The target is a DinB-like domain-containing protein from Mongoliitalea.

Target sequence: MNASMMPSTGEYHPYYQSYLENIAEKDVHALIVDQIEEVRSIFKDKHEAWAETPYAVGKWTPKELLAHITDTDRVMAFRAFCFARGEEASLPGFDQDVYIANGQFNQFSIESLIEDFAANRKAIAALLQTITQEQFLLTGTANDNKVSVRALIAIIPGHAAHHLTILRERYH

Starting minibinder: MTREEKVREFLKANYKKMSLAESIEELDGLEEELQEVVYATVAEIVRDEDLDFQSAEGSGIDIAALVEYIQA

Predicted complex (target, then binder):
């Protein structure tokens, strides 16, 4: 377990707090990889029709929710490596609703969406092996908020954990 | 009402309606105990709201308005 990967309050905006609580006392590096099998387990033996059905009007489908996790992983990893490289420019936010609406993810198979998620998580795990302990403490500005490299990395599995709980509890 | 109770009341009434992004540095100007209440309250709100992830990254906390509310 590597407790030094957990950011302190003040390294991230308060709305990420619940994500970090989801992974408290857990190994961030291990979770990034271990969640690949968690996702596979949730979708195991599910029909495509289930994965294209929201649990209530106005909610995302399981495919859209998985794609949202992957989108967020990409954005947070991009911010993390930029700031680890000393990026001084303010990086933009993204509109999750627009990305899901335009992504049209329901036309892709469960397998394809899981493969995208898994490949991206493996790339993130590899990226982390090229970031130094000092670089994990660097900060930058994203969506107009100061954030540390290690906070961005911890948000990846923490955000996914939130959505995976929703997927297990609300999508039947 | 205590200052902590005012922070919770303000955030629960206003967090989802705020469209302003706020610098985290402005939050650093609050007393540490109040910062902890902000983090805990926002975590409670986010945990309860599936929908806020569809729009939440643009949300902010208006620290000036919060300070004004605490002092009222």
């Amino acid at each position: 377990m590597n407790a030094s990967m957990m950011p302190s309050t003040g390294e991230y905006h308060p709305y990420y707090q619940s994500y970090l609580e989801n992974i408290a006392e857990k190994d961030v590096h291990a979770l990034i990889v271990d969640q690949i099998e968690e996702v596979r387990s949730i979708f195991k033996d599910k029909h495509e029709a289930w994965a294209e059905t929201p649990y209530a009007v106005g909610k995302w489908t399981p495919k859209e929710l998985l794609a949202h996790i992957t989108d967020t992983d990409r954005v947070m990893a991009f911010r993390a490596f930029c700031f680890a490289r000393g990026e001084e420019a303010s990086l933009p936010g993204f509109d999750q609703d627009v990305y899901i609406a335009n992504g049209q993810f329901n036309q892709f198979s469960i397998e394809s969406l899981i493969e995208d998620f898994a490949a991206n998580r493996k790339a993130i795990a590899a990226l982390l092996q090229t970031i130094t302990q000092e670089q994990f403490l660097l900060t930058g500005t994203a969506n107009d908020n100061k954030v540390s490299v290690r906070a961005l990395i911890a948000i990846i599995p923490g955000h996914a954990a939130h959505h995976l709980t929703i997927l297990r509890e609300r999508y039947h | 009402m205590t200052r902590e109770e005012k922070v919770r009341e303000f955030l629960k009434a206003n967090y989802k309606k705020m469209s302003l992004a706020e610098s985290i540095e402005e939050l650093d100007g609050l007393e540490e105990e109040l910062q902890e209440v902000v983090y805990a309250t926002v975590a409670e709100i986010v945990r309860d709201e599936d929908l806020d992830f569809q729009s939440a990254e643009g949300s902010g906390i208006d620290i000036a308005a919060l300070v004004e509310y605490i002092q009222a």

All structures and effects here come from computed models and their interface scores, not from experiment.

What happens when the binder receives p.Tyr15Leu, p.Tyr39Pro and p.Ser55Asp?

Result: The mutant is a poorer predicted binder, with no reliable docking. Binder Tyr39, in helix 3, lies against target Thr9, Tyr12, Pro14 and Gln17 and hydrogen-bonds to the backbone of Gly10 and Tyr12. Proline cannot copy this and may distort the helix. The other two positions make only glancing contact.

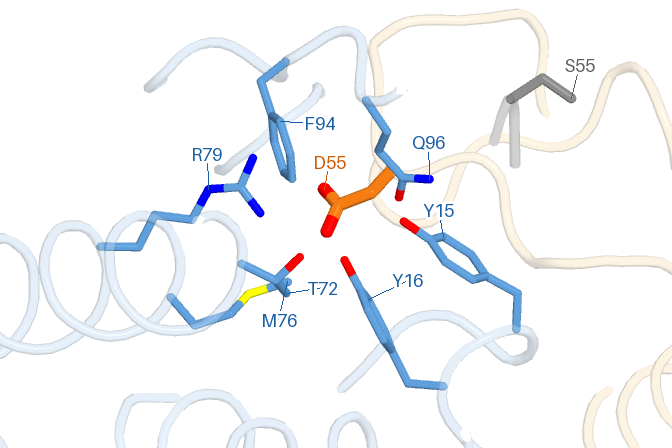
p.Ser55Asp overlaid on the parent pose near target Tyr15, Phe94 and Gln96, with the old side chain gray, the new orange and target residues blue. Here and below, any dashes link polar atoms that lie close in one sampled model; the discussion ignores those that don't recur across predictions.

How do p.Glu26Leu, p.Leu27His and p.Ser55Phe fare?

Result: Predicted affinity increases greatly, and this mutant becomes the parent sequence. In the binder's loop, Ser55 only grazes target Gln96 and Asp97, whereas Phe55 nestles against target His13 and Tyr15, plausibly good partners for an aromatic ring. In helix 2, His27 keeps leucine's contact with target Pro14, and position 26 stays off the interface. The pose shifts, adding hydrogen bonds from binder Ser23 and Glu36 to target His13 and Thr9. No single mutation can be credited.

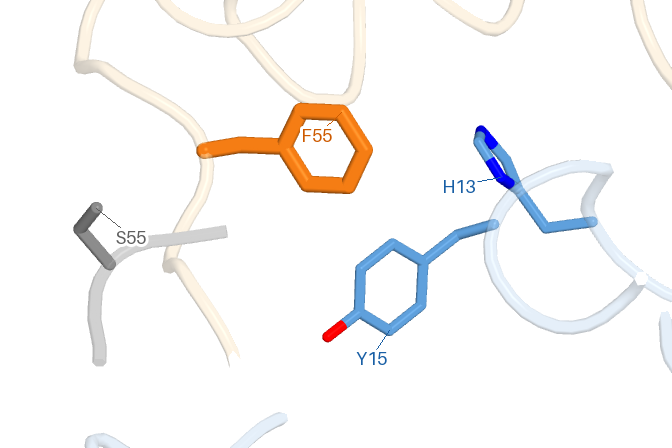
p.Ser55Phe beside target His13 and Tyr15, with the old binder overlaid on the new pose.

What follows from p.Val46Thr, p.Asp50Ser and p.Asp52Tyr?

Result: The mutant is far inferior by the score and cannot be placed reliably. In the parent's loop, Asp50 forms salt bridges with target Lys59 and Arg170, while Asp52 hydrogen-bonds to target Tyr19, His68, His159 and His163. Serine lacks the charge, and tyrosine is probably too bulky. Threonine also adds polarity where helix 3's Val46 meets target Tyr15 and Tyr19.

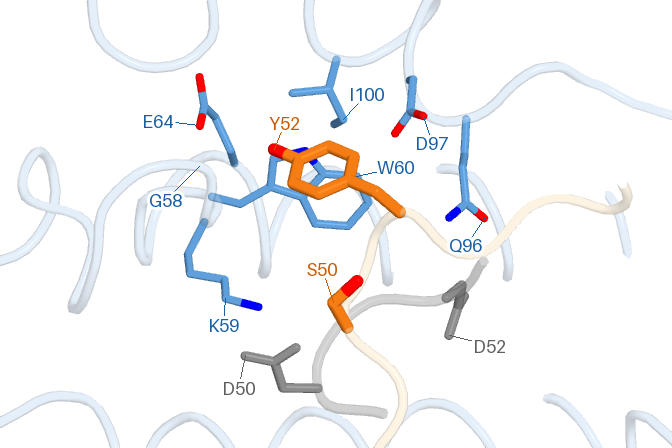
p.Asp52Tyr and p.Asp50Ser overlaid on the parent pose near target Lys59, Trp60 and Gln96.

What do p.Ile24Leu, p.Tyr39Arg and p.Asp48Ala do?

Result: Predicted affinity decreases sharply. Binder Arg39 still reaches target Pro14 and Gln17, but loses Thr9, Tyr12 and the backbone hydrogen bonds, suggesting that a flexible chain replaces the ring poorly. Binder position 24, in helix 2, moves from target Asn145 to His13 and Pro14, and Ala48 gives up a faint contact with target Arg170.

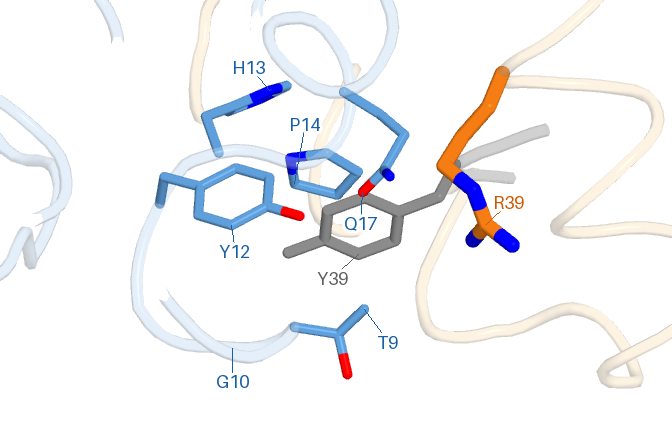
p.Tyr39Arg with target Thr9, Tyr12, Pro14 and Gln17.

How does the binder respond to p.Leu20Met and p.Glu49Leu?

Result: It becomes a much poorer predicted binder. Met20, in helix 2, retains leucine's contacts with target His13 and Asn143. In the loop, Leu49 loses Glu49's backbone hydrogen bond to target His162, and neighboring Asp50 fits less closely against target Ile166 and Arg170. A displaced loop may be responsible.

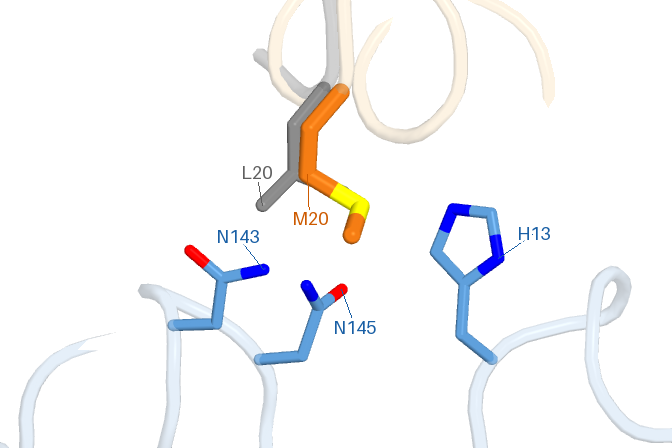
p.Leu20Met with target His13, Asn143 and Asn145.

What is the effect of p.Glu4Ile, p.Phe53Gly and p.Gln54Arg?

Result: By the score, this mutant is far inferior. Gly53 removes the ring resting on target Tyr15 and may loosen the binder's loop. Arg54 gains a salt bridge to target Asp97 but forfeits glutamine's broader contacts with Asp95, Gln96 and Asp97. Binder position 4, in helix 1, stays clear of the target.

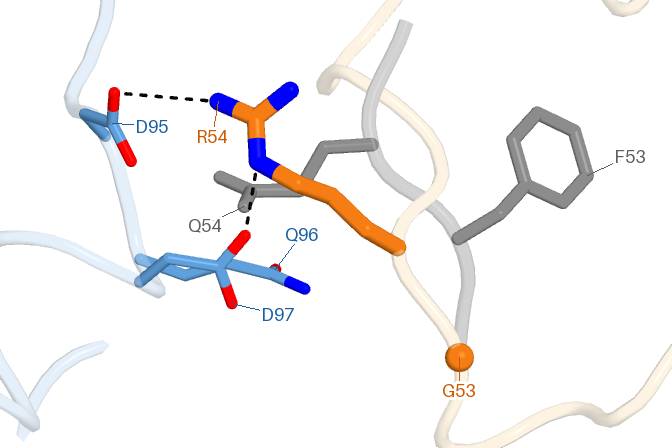
p.Gln54Arg and p.Phe53Gly near target Asp95, Gln96 and Asp97, with the old binder overlaid on the new pose.

Where do p.Tyr39Leu and p.Leu51Val lead?

Result: Predicted affinity decreases greatly, and the pose becomes uncertain. Binder Leu39 has no hydroxyl to offer the target backbone. In the loop, Leu51 lies against target Lys59 and Trp60, where the shorter valine may fit less well.

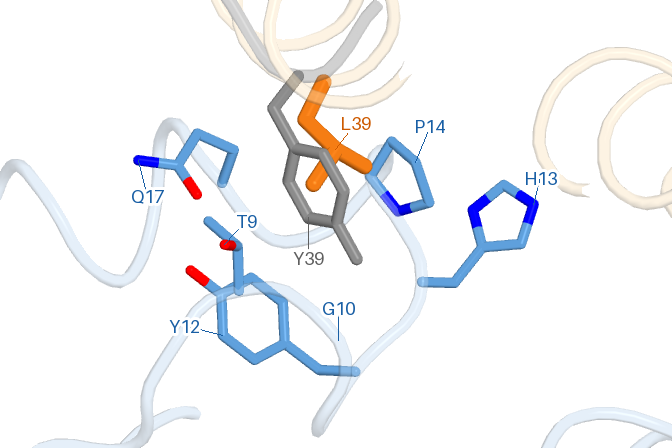
p.Tyr39Leu overlaid on the parent pose near target Gly10, Tyr12 and Pro14.

What about p.Tyr39Val, p.Asp48Trp and p.Phe55His?

Result: This is a far poorer predicted binder, without a dependable pose. Binder Val39 probably underfills tyrosine's site, Trp48 adds bulk where aspartate skims target Arg170, and His55 offers target His13 and Tyr15 a smaller, more polar ring. Any of these could contribute.

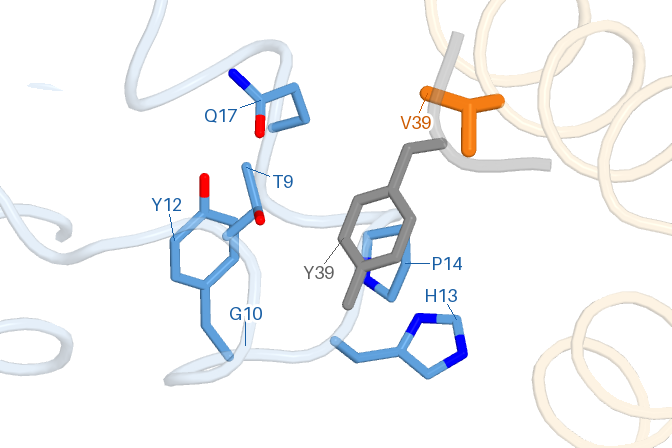
p.Tyr39Val with target Thr9, Tyr12, Pro14 and Gln17.

What comes of p.Asp28Glu and p.Leu51Glu?

Result: The mutant is superior by the score and becomes the parent sequence. Binder Glu51 keeps leucine's contacts with target Lys59 and Trp60 and adds a hydrogen bond to the Trp60 backbone. Adjacent Asp50 loses some close contact but keeps its salt bridges. Position 28, in helix 2, makes no lasting target contact, so Glu51 is the likelier cause, though it is not tested alone.

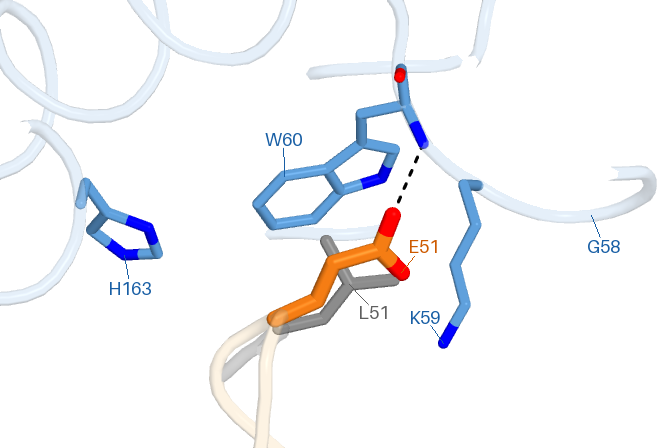
p.Leu51Glu with target Gly58, Lys59, Trp60 and His163.

How do p.Tyr39His, p.Asp52Tyr and p.Phe53Ile compare with this parent sequence?

Result: Predicted affinity decreases steeply, and no trustworthy complex emerges. The binder loses the Asp52 carboxylate that engages the target's histidines, along with the Phe53 ring against target Tyr15. Binder His39 is also shorter than the tyrosine that reaches the backbone of target Tyr12.

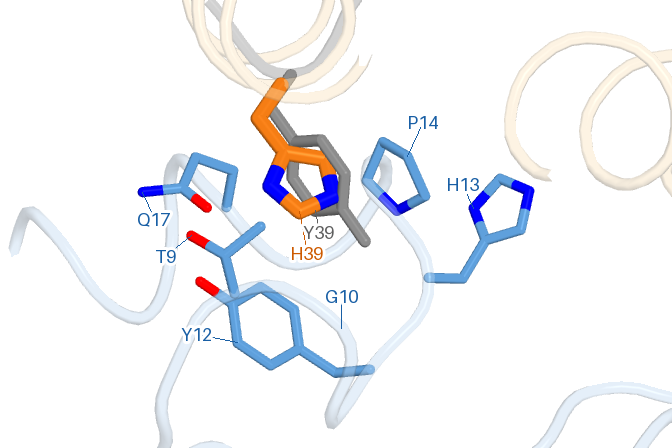
p.Tyr39His with target Thr9, Tyr12, Pro14 and Gln17.

What changes with p.Arg47His, p.Glu49Thr and p.Asp50Ser?

Result: The mutant is far inferior by the score, and its placement is unresolved. Salt bridges are probably at stake: Arg47, in helix 3, pairs with target Glu21, and binder Asp50 with target Lys59 and Arg170. Binder Glu49 bonds to target His162 through its backbone, so threonine's effect is harder to judge.

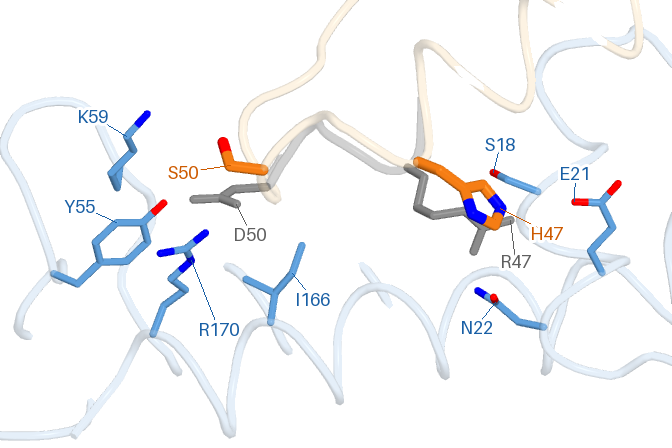
p.Asp50Ser and p.Arg47His with target Glu21, Lys59 and Arg170.

How does the pair p.Ala43His and p.Glu51Val perform?

Result: A much poorer predicted binder emerges, with no convincing pose. Ala43, in helix 3, sits against target Gln17 and Ser18, where histidine may be crowded. Binder Val51 lacks the polar tip to hydrogen-bond with target Trp60.

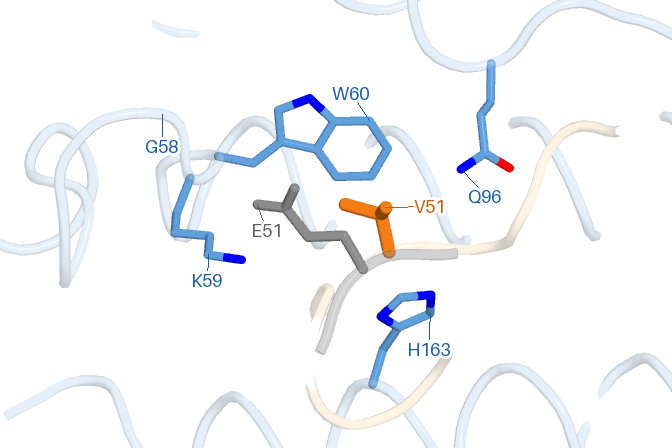
p.Glu51Val with target Lys59, Trp60 and His163.

What do p.Tyr39Phe and p.Phe53Val bring?

Result: Predicted affinity decreases greatly, leaving the docking in doubt. Binder Phe39 keeps the ring but lacks the hydroxyl that presumably bonds to target Tyr12, while Val53 offers target Tyr15 less surface than phenylalanine does. The two effects cannot be separated.

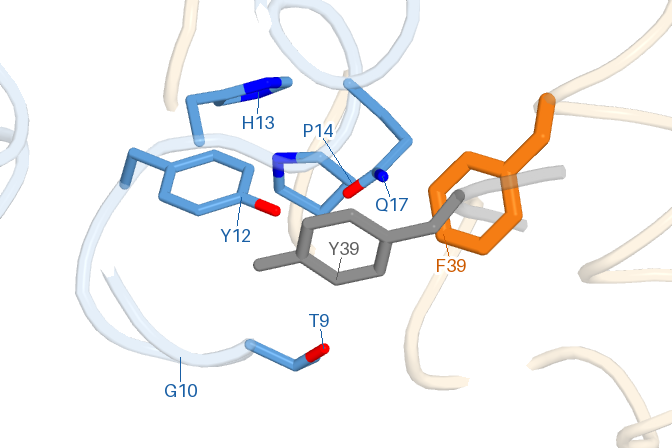
p.Tyr39Phe with target Gly10, Tyr12 and Pro14.

What happens with p.Leu20Arg, p.Arg47Gln and p.Glu51Val?

Result: The score marks this mutant as far inferior. Binder Arg20 keeps target Asn143 but leaves His13, and neutral Gln47 loses the salt bridge to target Glu21. Val51 still touches target Trp60, without the hydrogen bond or the Lys59 contact, consistent with too short a reach.

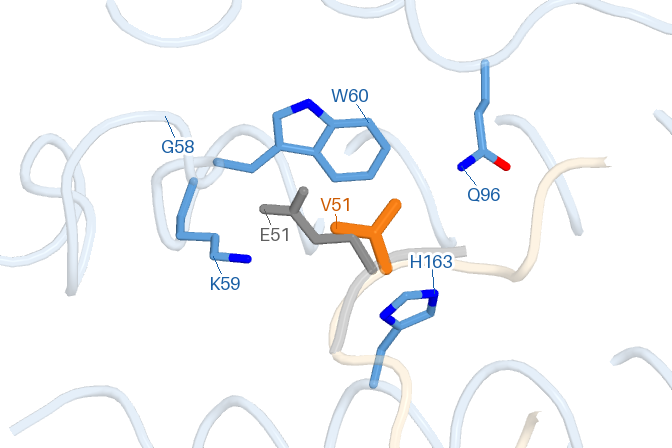
p.Glu51Val with target Gly58, Lys59 and Trp60.

How do p.Tyr15Phe and p.Tyr39His affect the complex?

Result: The mutant is a far poorer predicted binder. Phe15, in the binder's helix 1, settles against the target's own Tyr15. Binder His39 retains target Thr9, Pro14 and Gln17 but loses Tyr12 and its backbone hydrogen bond, the more likely source of the decline. Binder Gln54 also loses its bond to target Asp97.

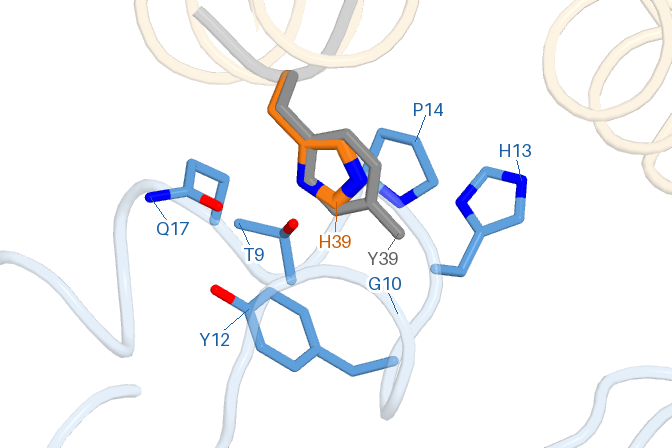
p.Tyr39His with target Thr9, Tyr12, Pro14 and Gln17.

What is the outcome of p.Ser23Gln, p.His27Leu and p.Gln54Glu?

Result: Predicted affinity decreases sharply. Binder Glu54 puts a negative charge beside target Asp95 and Asp97, probably replacing glutamine's hydrogen bonds with repulsion. In helix 2, Gln23 touches target His13 without serine's hydrogen bond, while Leu27 maintains contact with target Pro14.

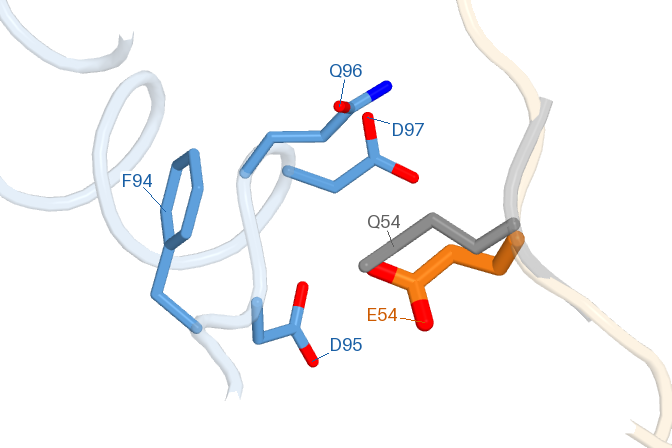
p.Gln54Glu with target Asp95, Gln96 and Asp97.

How do p.Ile24Val, p.Glu36Leu and p.Glu51Ala fare?

Result: The mutant is inferior by the score. Binder Ala51 no longer reaches target Lys59 or Trp60. Leu36, in helix 3, loses the hydrogen bond to target Thr9, and Val24 only brushes target His13 and Asn145. Each may cost some grip.

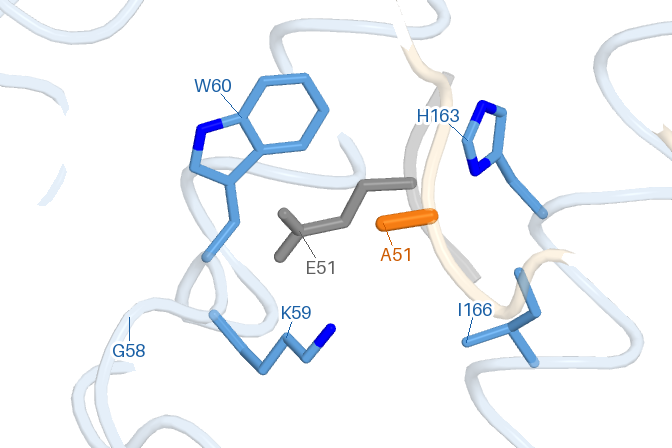
p.Glu51Ala with target Lys59, Trp60 and Ile166.

The best design overall carries p.Glu26Leu, p.Leu27His, p.Asp28Glu, p.Leu51Glu and p.Ser55Phe. It is a far better predicted binder than the start, with a confidently modelled interface.

Final sequence: MTREEKVREFLKANYKKMSLAESIELHEGLEEELQEVVYATVAEIVRDEDEDFQFAEGSGIDIAALVEYIQA

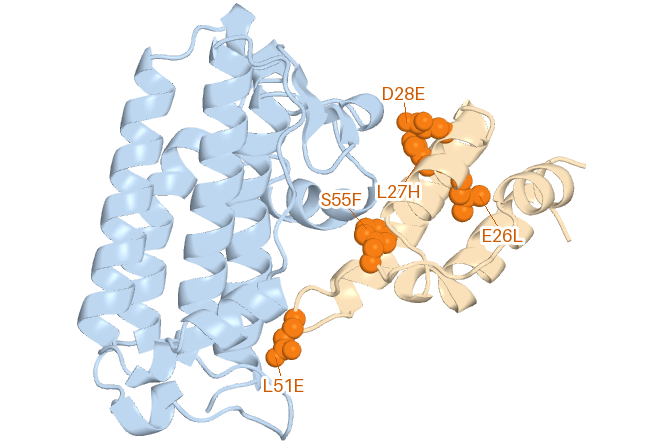
The final complex, with the target pale blue, the binder pale orange and side chains that differ from the start as orange spheres.

The predictions favor a binder that grips through both helix 3 and the following loop, although mutations always come in groups, so individual preferences are inferred. In the helix, they favor Tyr39 against target Tyr12 and Pro14, small Ala43, hydrophobic Val46, and positive Arg47 opposite target Glu21. In the loop, they favor Asp50 by target Lys59 and Arg170, long, polar Glu51 at target Trp60, and compact Asp52 among the target's histidines. Aromatic Phe53 and Phe55 suit target Tyr15, and neutral Gln54 suits target Asp95 and Asp97. The predictions argue against replacing binder Tyr39, shortening position 51, enlarging 43 or 52, charging 54, or removing the salt bridges at 47 and 50.